Interviewer: What surface of the target does the binder cover? The target is a DUF2007 domain-containing protein from Bacillales, possibly a single domain of it, and the binder is a 118-residue nanobody, numbered sequentially along its chain.

Target sequence: MGCRCMWIKWVTIHESYGLPRIAQECRRYLEMKGIRVRLLSKQTKKAGHVYTLQVPLAQQEQAKVLLRDFKNTLK

Starting nanobody: QVQLQESGGGLVQAGGSLRLSCAASGTIDDIVAEGWYRQAPGKERELVAGIYSGGSTDYADSVKSRFTISRDNAKNTVYLQMNSLKPEDTAVYYCAALVFNDIFRFYWGQGTQVTVSS

The two are predicted to dock like this:
Amino acid sequence: MGCRCMWIKWVTIHESYGLPRIAQECRRYLEMKGIRVRLLSKQTKKAGHVYTLQVPLAQQEQAKVLLRDFKNTLK
Amino acid sequence: QVQLQESGGGLVQAGGSLRLSCAASGTIDDIVAEGWYRQAPGKERELVAGIYSGGSTDYADSVKSRFTISRDNAKNTVYLQMNSLKPEDTAVYYCAALVFNDIFRFYWGQGTQVTVSS
Repeated sequence: MGCRCMWIKWVTIHESYGLPRIAQECRRYLEMKGIRVRLLSKQTKKAGHVYTLQVPLAQQEQAKVLLRDFKNTLK
Repeated sequence: QVQLQESGGGLVQAGGSLRLSCAASGTIDDIVAEGWYRQAPGKERELVAGIYSGGSTDYADSVKSRFTISRDNAKNTVYLQMNSLKPEDTAVYYCAALVFNDIFRFYWGQGTQVTVSS
């Protein structure tokens, strides 16, 4: 029974700079809908903190549909 | 594809005011948030003010009450009104947009210099 992360390809579905609130809200929304999400935060030389959300490739299409729903909540 | 064009930067005396403009073009219906960032010499780029498509705003503590972000939807332009300027506000100011097209992606303008003299 190996580590599941060895078999998962992660794809990026969100990238933003200096907007932790939107990234955290997006992650919470996807997780509540059953999407596995990885949040990465990295200090960059030119743009401050970049926030990246990744989902498994197997859930990418489901995630994209949910992202459209999430986007509409930001109005 | 979103293109952002800043204008309104320049040299101003301390205590003065400037208004920065950011005109957006291209697939502008995909924009979900816009904002102003700044980078002073020797410092990292920081968020100054943001505005979401629904109208809510957010500000860095260092500029609250002095700076105001607003949007003119008819002109697809976001403004940063900067009042009571201080020498520490000297920086290159960048407009940026968070865009959704299947995924969320970030676009930058080219930047405009603001210099506040004593």

Designer: It covers a strand running through target Ile13 to Tyr17, the helix carrying Ile22, the final helix and tail from Lys64 to Lys75, and a loop around Lys46. All structures and outcomes here are computational predictions, and none has been measured. Each design is compared with the parent sequence, meaning the best one so far.

Interviewer: Start with Phe104Val, in the binder's CDR3.

Designer: Phe104 forms backbone hydrogen bonds with target Ile13 and Glu15 and lies against His14, Leu67, Phe70, Lys71 and Leu74. Valine is predicted to be severely damaging, and the complex has no reliable arrangement. It is probably too short to fill the space between strand and helix.

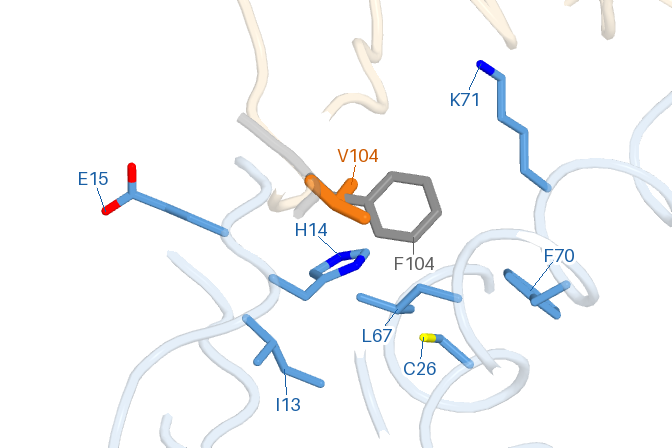
Phe104Val, with the old side chain in gray, the new one in orange, and target residues including His14, Leu67 and Phe70 in blue. Here and below, any dashes link polar atoms that lie close in one sampled model; a bond that most other predictions lack is treated as absent in the text.

Interviewer: What about Leu98Tyr, in the same loop?

Designer: Leu98 rests against target Ile22. The design is inferior by the score. Tyrosine keeps that contact and hydrogen-bonds to target His14, but binder Glu44 loses target Gln43 and binder Trp108 loses target Ala47. The larger ring may shift the whole nanobody, at a cost that new contacts do not repay.

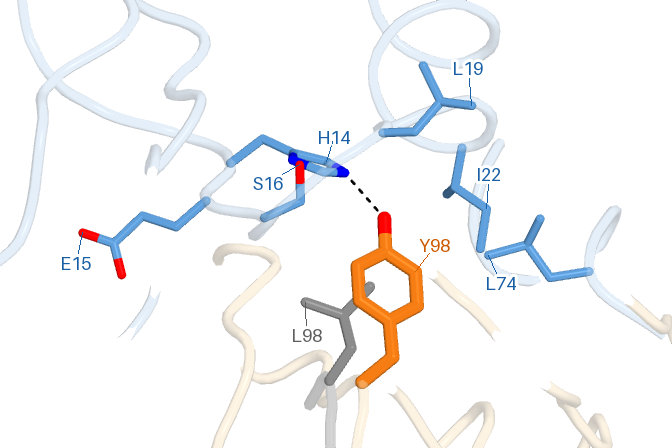
Leu98Tyr beside target His14 and Ile22.

Interviewer: And Val32Asp, in CDR1?

Designer: Val32 touches target Lys71 and Leu74. This replacement is far inferior by the score, with no dependable binding geometry. Despite the nearby lysine, the spot probably wants a nonpolar group, since burying a carboxylate strips away its water.

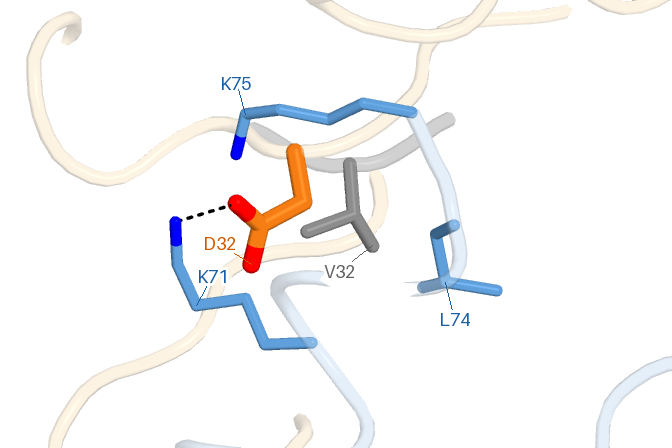
Val32Asp near target Lys71, Leu74 and Lys75.

Interviewer: How does Ile103Pro fare?

Designer: Binder Ile103 contacts target Ile13 and Lys64. Proline is predicted to be damaging, and the binder's placement becomes uncertain. Its ring restricts the backbone, which could disturb the strand pairing made by neighbouring Phe104.

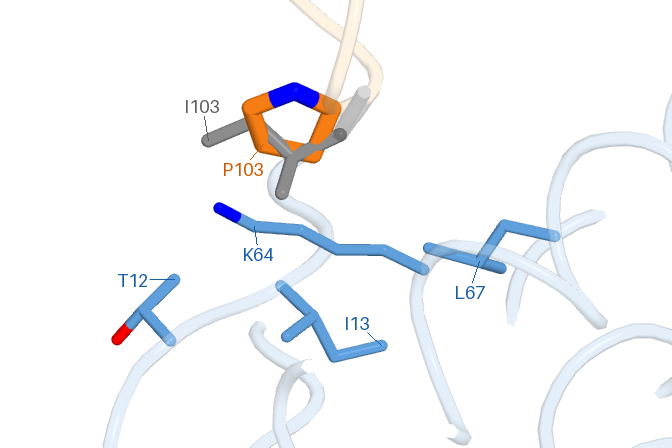
Ile103Pro with target Ile13, Lys64 and Leu67.

Interviewer: Back at binder position 104, what does Phe104His do?

Designer: It replaces the ring lying among target His14, Leu67, Phe70, Lys71 and Leu74. The design is much inferior by the score and yields no trustworthy complex. Histidine is aromatic but smaller and more polar, so a flat ring alone seems insufficient.

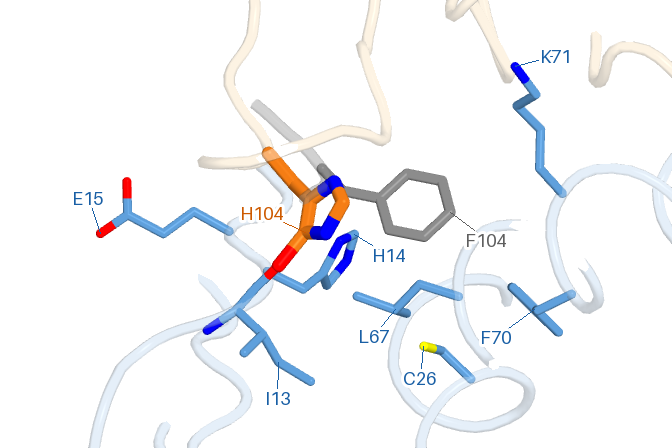
Phe104His among target His14, Leu67, Phe70 and Lys71.

Interviewer: And Leu98His?

Designer: Here the binder gives up the leucine against target Ile22. That is predicted to be highly damaging, leaving the docking unresolved. A polar ring is probably a poor partner for isoleucine's hydrocarbon.

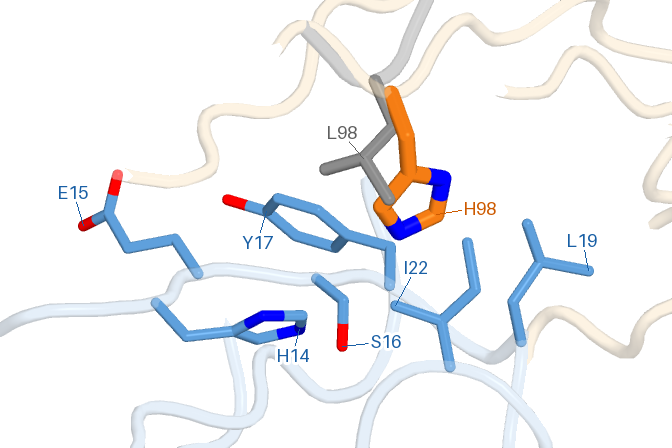
Leu98His near target His14, Leu19 and Ile22.

Interviewer: What of Leu98Lys?

Designer: The same contact with target Ile22 is at stake. Lysine is also far inferior by the score, and no convincing arrangement emerges. All three replacements add polarity and change the shape, which suggests that this site prefers a compact, oily side chain.

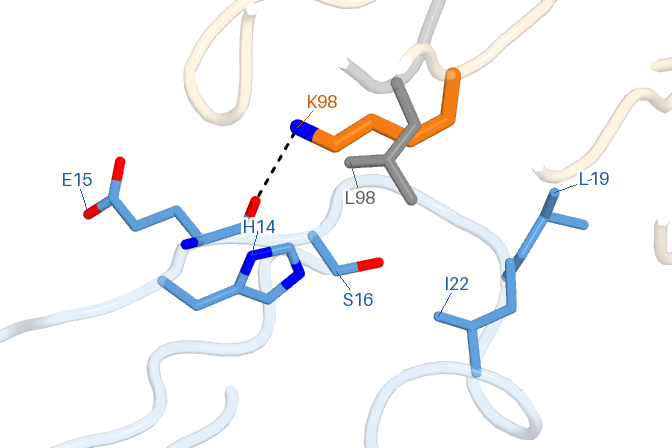
Leu98Lys near target Glu15, Leu19 and Ile22.

Interviewer: Next comes Phe100Ile, also in CDR3.

Designer: Phe100 lies along target Leu67, Arg68 and Lys71. The replacement is predicted to be damaging. Isoleucine keeps Leu67 and Lys71 and reaches Phe70, but loses Arg68. Binder Asp30 gains a salt bridge to target Lys71, while binder Val32 loses its contact with that lysine. A broad ring may cover the helix's long side chains better than a branched group does.

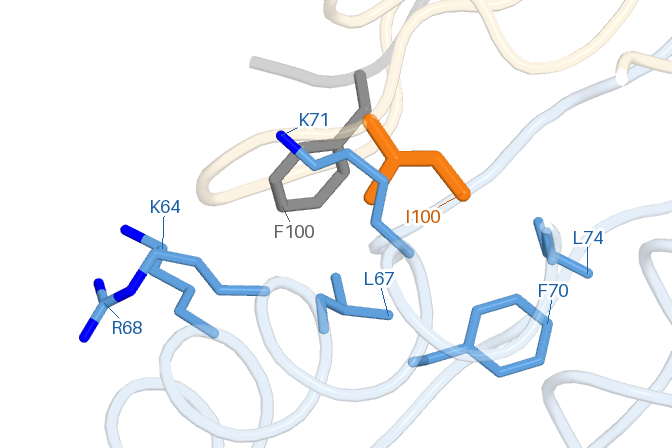
Phe100Ile against target Leu67, Arg68, Phe70 and Lys71.

Interviewer: In CDR2, what happens with Tyr52Lys?

Designer: Tyr52 hydrogen-bonds to target Arg21. By the score, the design is inferior. Lysine touches target Ile22 and Leu74 instead, and farther off, binder Glu44 and Arg45 lose hydrogen bonds to target Gln43 and Lys46. A positive charge near Arg21 may be unwelcome.

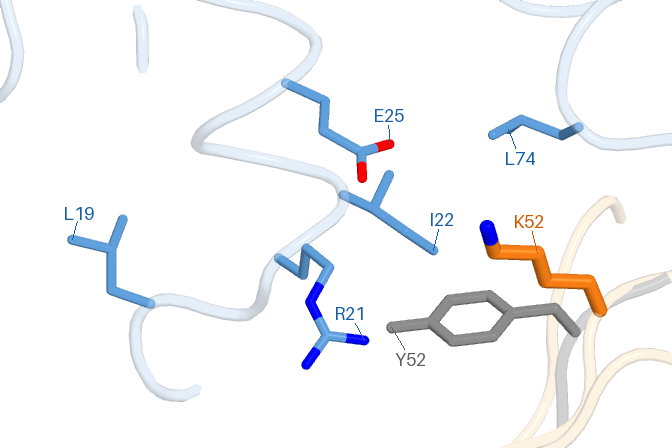
Tyr52Lys with target Arg21, Ile22 and Leu74.

Interviewer: And Gly54Glu, two positions along?

Designer: Gly54 makes a backbone-to-backbone hydrogen bond with target Lys75. Glutamate is predicted to be advantageous, so this design becomes the parent sequence. The backbone bond gives way to packing against Lys75, and binder Ser53 and Ser56 gain hydrogen bonds to the target's Leu74 backbone and Arg21, respectively. A side chain here plausibly gives CDR2 more purchase on the target's tail.

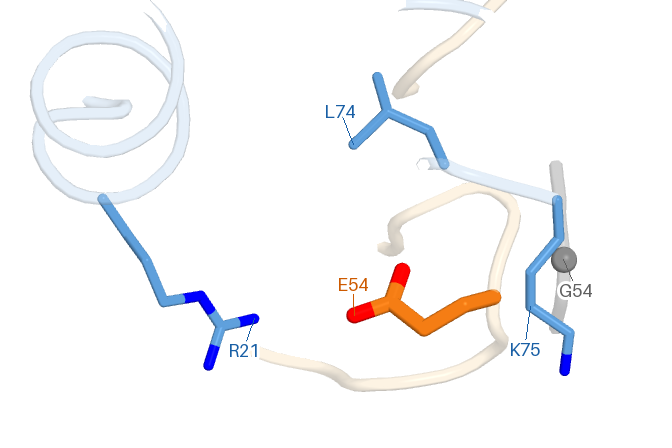
Gly54Glu beside target Arg21, Leu74 and Lys75.

Interviewer: From that parent sequence, what does Glu54Ser do?

Designer: It shortens the side chain resting on target Lys75. The result is inferior by the score, so glutamate stays. Serine only grazes target Leu74 and Lys75, and binder Val32 loses Leu74. Reach seems to matter here.

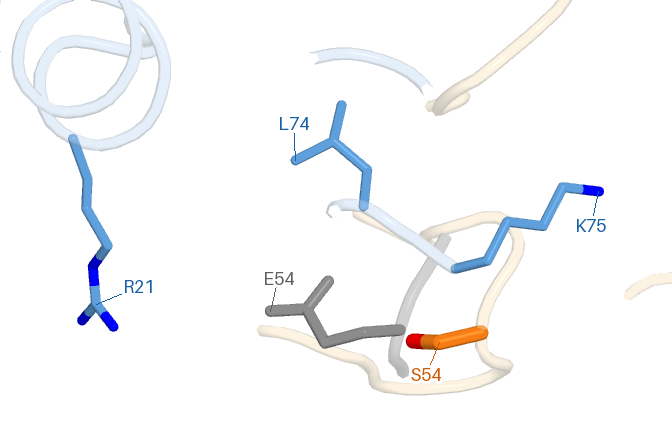
Glu54Ser near target Leu74 and Lys75.

Interviewer: What about the charge reversal Asp102Arg?

Designer: Asp102, in CDR3, forms a salt bridge with target Arg68. The replacement is predicted to be tolerated, about level with the parent sequence, and is not carried forward. Arginine loses the bridge and merely brushes target Lys64 and Leu67, while binder Leu98 gains target His14. The bridge may be worth little because water competes for charges at an interface's edge.

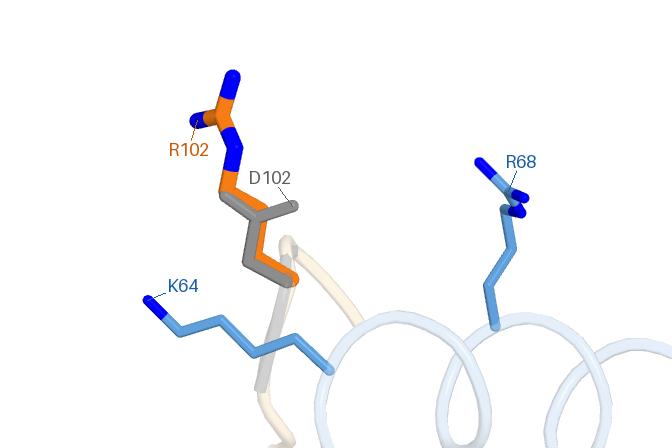
Asp102Arg with target Lys64 and Arg68.

Interviewer: How does Val32Trp compare?

Designer: Binder Val32 still sits against target Lys71 and Leu74. Tryptophan is inferior by the score, by a wide margin. It keeps both contacts and adds target Phe70, while binder Ser53 loses its bond to the target's Leu74 backbone. Those changes hardly explain so large a drop, though crowding is possible. Together with the aspartate result, this suggests a site suited to something small and nonpolar.

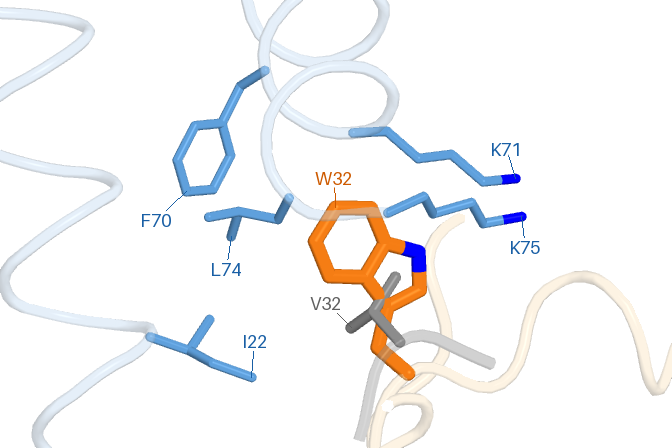
Val32Trp against target Phe70, Lys71 and Leu74.

Interviewer: And next door, Ala33Tyr?

Designer: Binder Ala33 only just reaches target Leu19. This design is superior by the score and becomes the parent sequence, retaining Glu54. Tyrosine settles against Leu19, although the hydrogen bonds from binder Ser53 and Ser56 disappear. Covering a hydrophobic patch that alanine leaves open probably outweighs them.

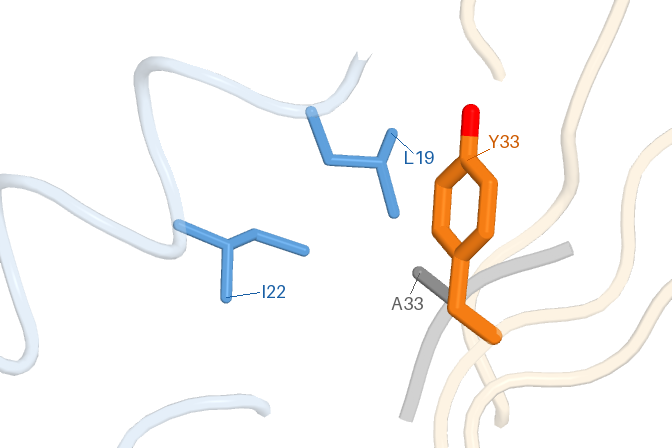
Ala33Tyr beside target Leu19 and Ile22.

Interviewer: What is predicted for Phe100Ser?

Designer: It removes the binder ring spanning target Leu67, Arg68 and Lys71. The replacement is predicted to be very damaging, and the complex cannot be placed with confidence. Serine offers almost no nonpolar surface, which may explain why its penalty exceeds isoleucine's.

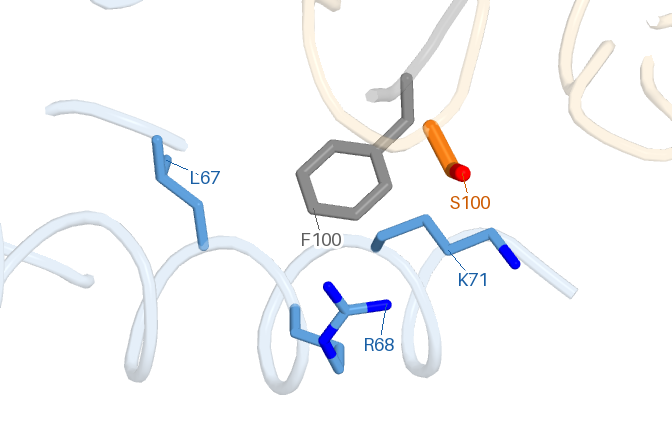
Phe100Ser, laid onto the earlier design's pose, with target Leu67, Arg68 and Lys71.

Interviewer: And Phe104Gln?

Designer: Binder Phe104 bridges the target's strand and final helix, reaching Phe70, Lys71 and Leu74. Glutamine is greatly inferior by the score. It keeps both backbone bonds, hydrogen-bonds to target His14 and still touches Leu67, but loses those three residues. Binder Phe100 also comes away from target Leu67 and Arg68, and the salt bridge from binder Asp102 breaks. As with valine and histidine, the likely problem is the missing large hydrophobic ring.

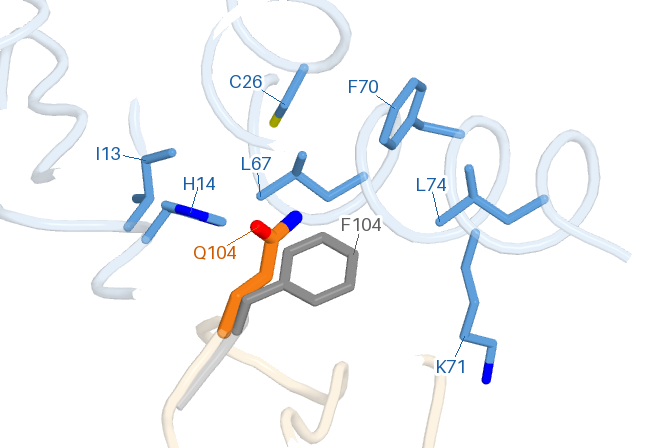
Phe104Gln among target His14, Leu67, Phe70, Lys71 and Leu74.

Interviewer: What does Glu54Arg do?

Designer: It reverses the charge of the binder side chain lying against target Lys75. The replacement is predicted to be strongly advantageous, and the parent sequence now carries Arg54 with Tyr33. Arginine touches target Asn72 and Lys75 and hydrogen-bonds to the Asn72 backbone, while binder Tyr52 gains target Leu74 and Lys75. Since both glutamate and arginine improve on glycine, and serine falls short of glutamate, length probably matters more than pairing charges with the lysine. Arginine can also donate a hydrogen bond to a carbonyl at the helix's end.

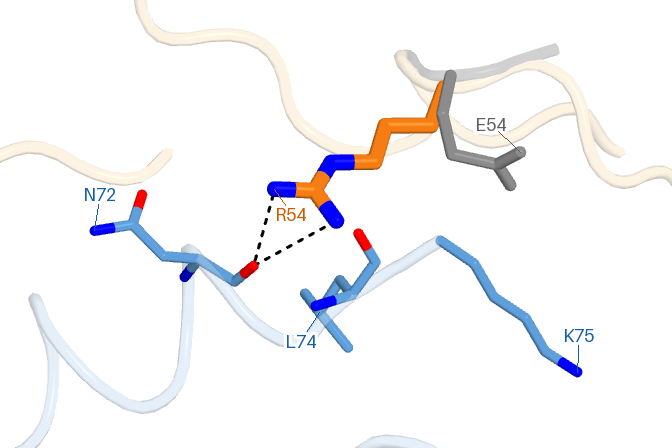
Glu54Arg with target Asn72, Leu74 and Lys75.

Interviewer: And Ile103Val?

Designer: Binder Ile103 touches target Ile13 and Lys64. Valine is predicted to be tolerated, with essentially no change, and the parent sequence keeps isoleucine. Both contacts persist. Unlike proline, valine presumably preserves the extended backbone, and the missing carbon seems dispensable.

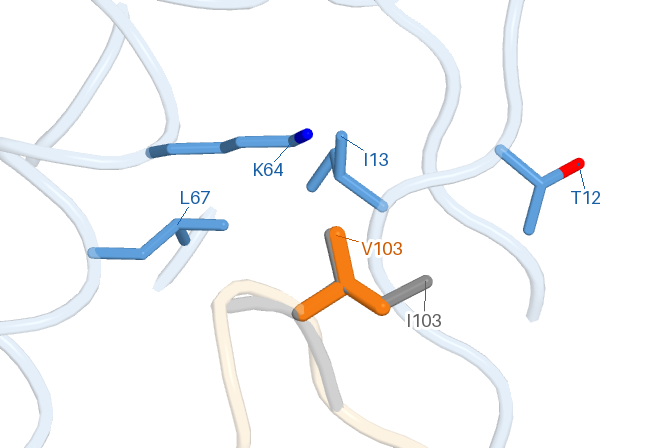
Ile103Val with target Ile13, Lys64 and Leu67.

Interviewer: Which design is best overall?

Designer: Ala33Tyr/Gly54Arg, relative to the starting nanobody. It is far superior to the start by the score, and its interface is predicted with confidence.

Final sequence: QVQLQESGGGLVQAGGSLRLSCAASGTIDDIVYEGWYRQAPGKERELVAGIYSRGSTDYADSVKSRFTISRDNAKNTVYLQMNSLKPEDTAVYYCAALVFNDIFRFYWGQGTQVTVSS

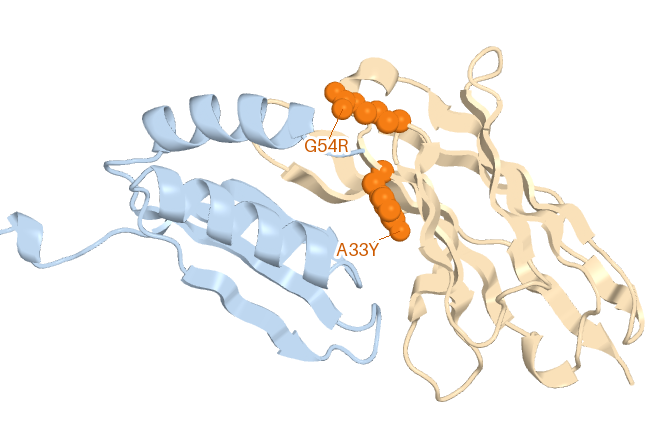
The whole final complex, with the target in pale blue, the binder in pale orange, and the changed side chains, Tyr33 and Arg54, as orange spheres.

Interviewer: So what does this target want from a binder?

Designer: The predictions favor a hydrophobic core supplied largely by CDR3. Binder Phe104 pairs its backbone with the target strand and sets its ring against Leu67 and Phe70, Phe100 covers the final helix, and Leu98 meets target Ile22. Binder Val32 fits best as a small nonpolar group by target Lys71 and Leu74.

Around that core, they favor a large ring at binder position 33, over target Leu19 and Ile22, and tyrosine over lysine at 52. Position 54 does best with a long side chain, especially arginine reaching the target's Asn72 backbone. Position 103 accepts isoleucine or valine, and 102 accepts either aspartate or arginine. Framework residues Tyr37 and Trp108, along with CDR3 Phe106, lie against target Tyr17, but their importance is untested.

The predictions argue against polar or smaller replacements for Phe100 and Phe104, polar or charged groups at 98, aspartate or tryptophan at 32, and proline at 103. On this surface, an added hydrogen bond or salt bridge is not expected to make up for a poorer hydrophobic fit.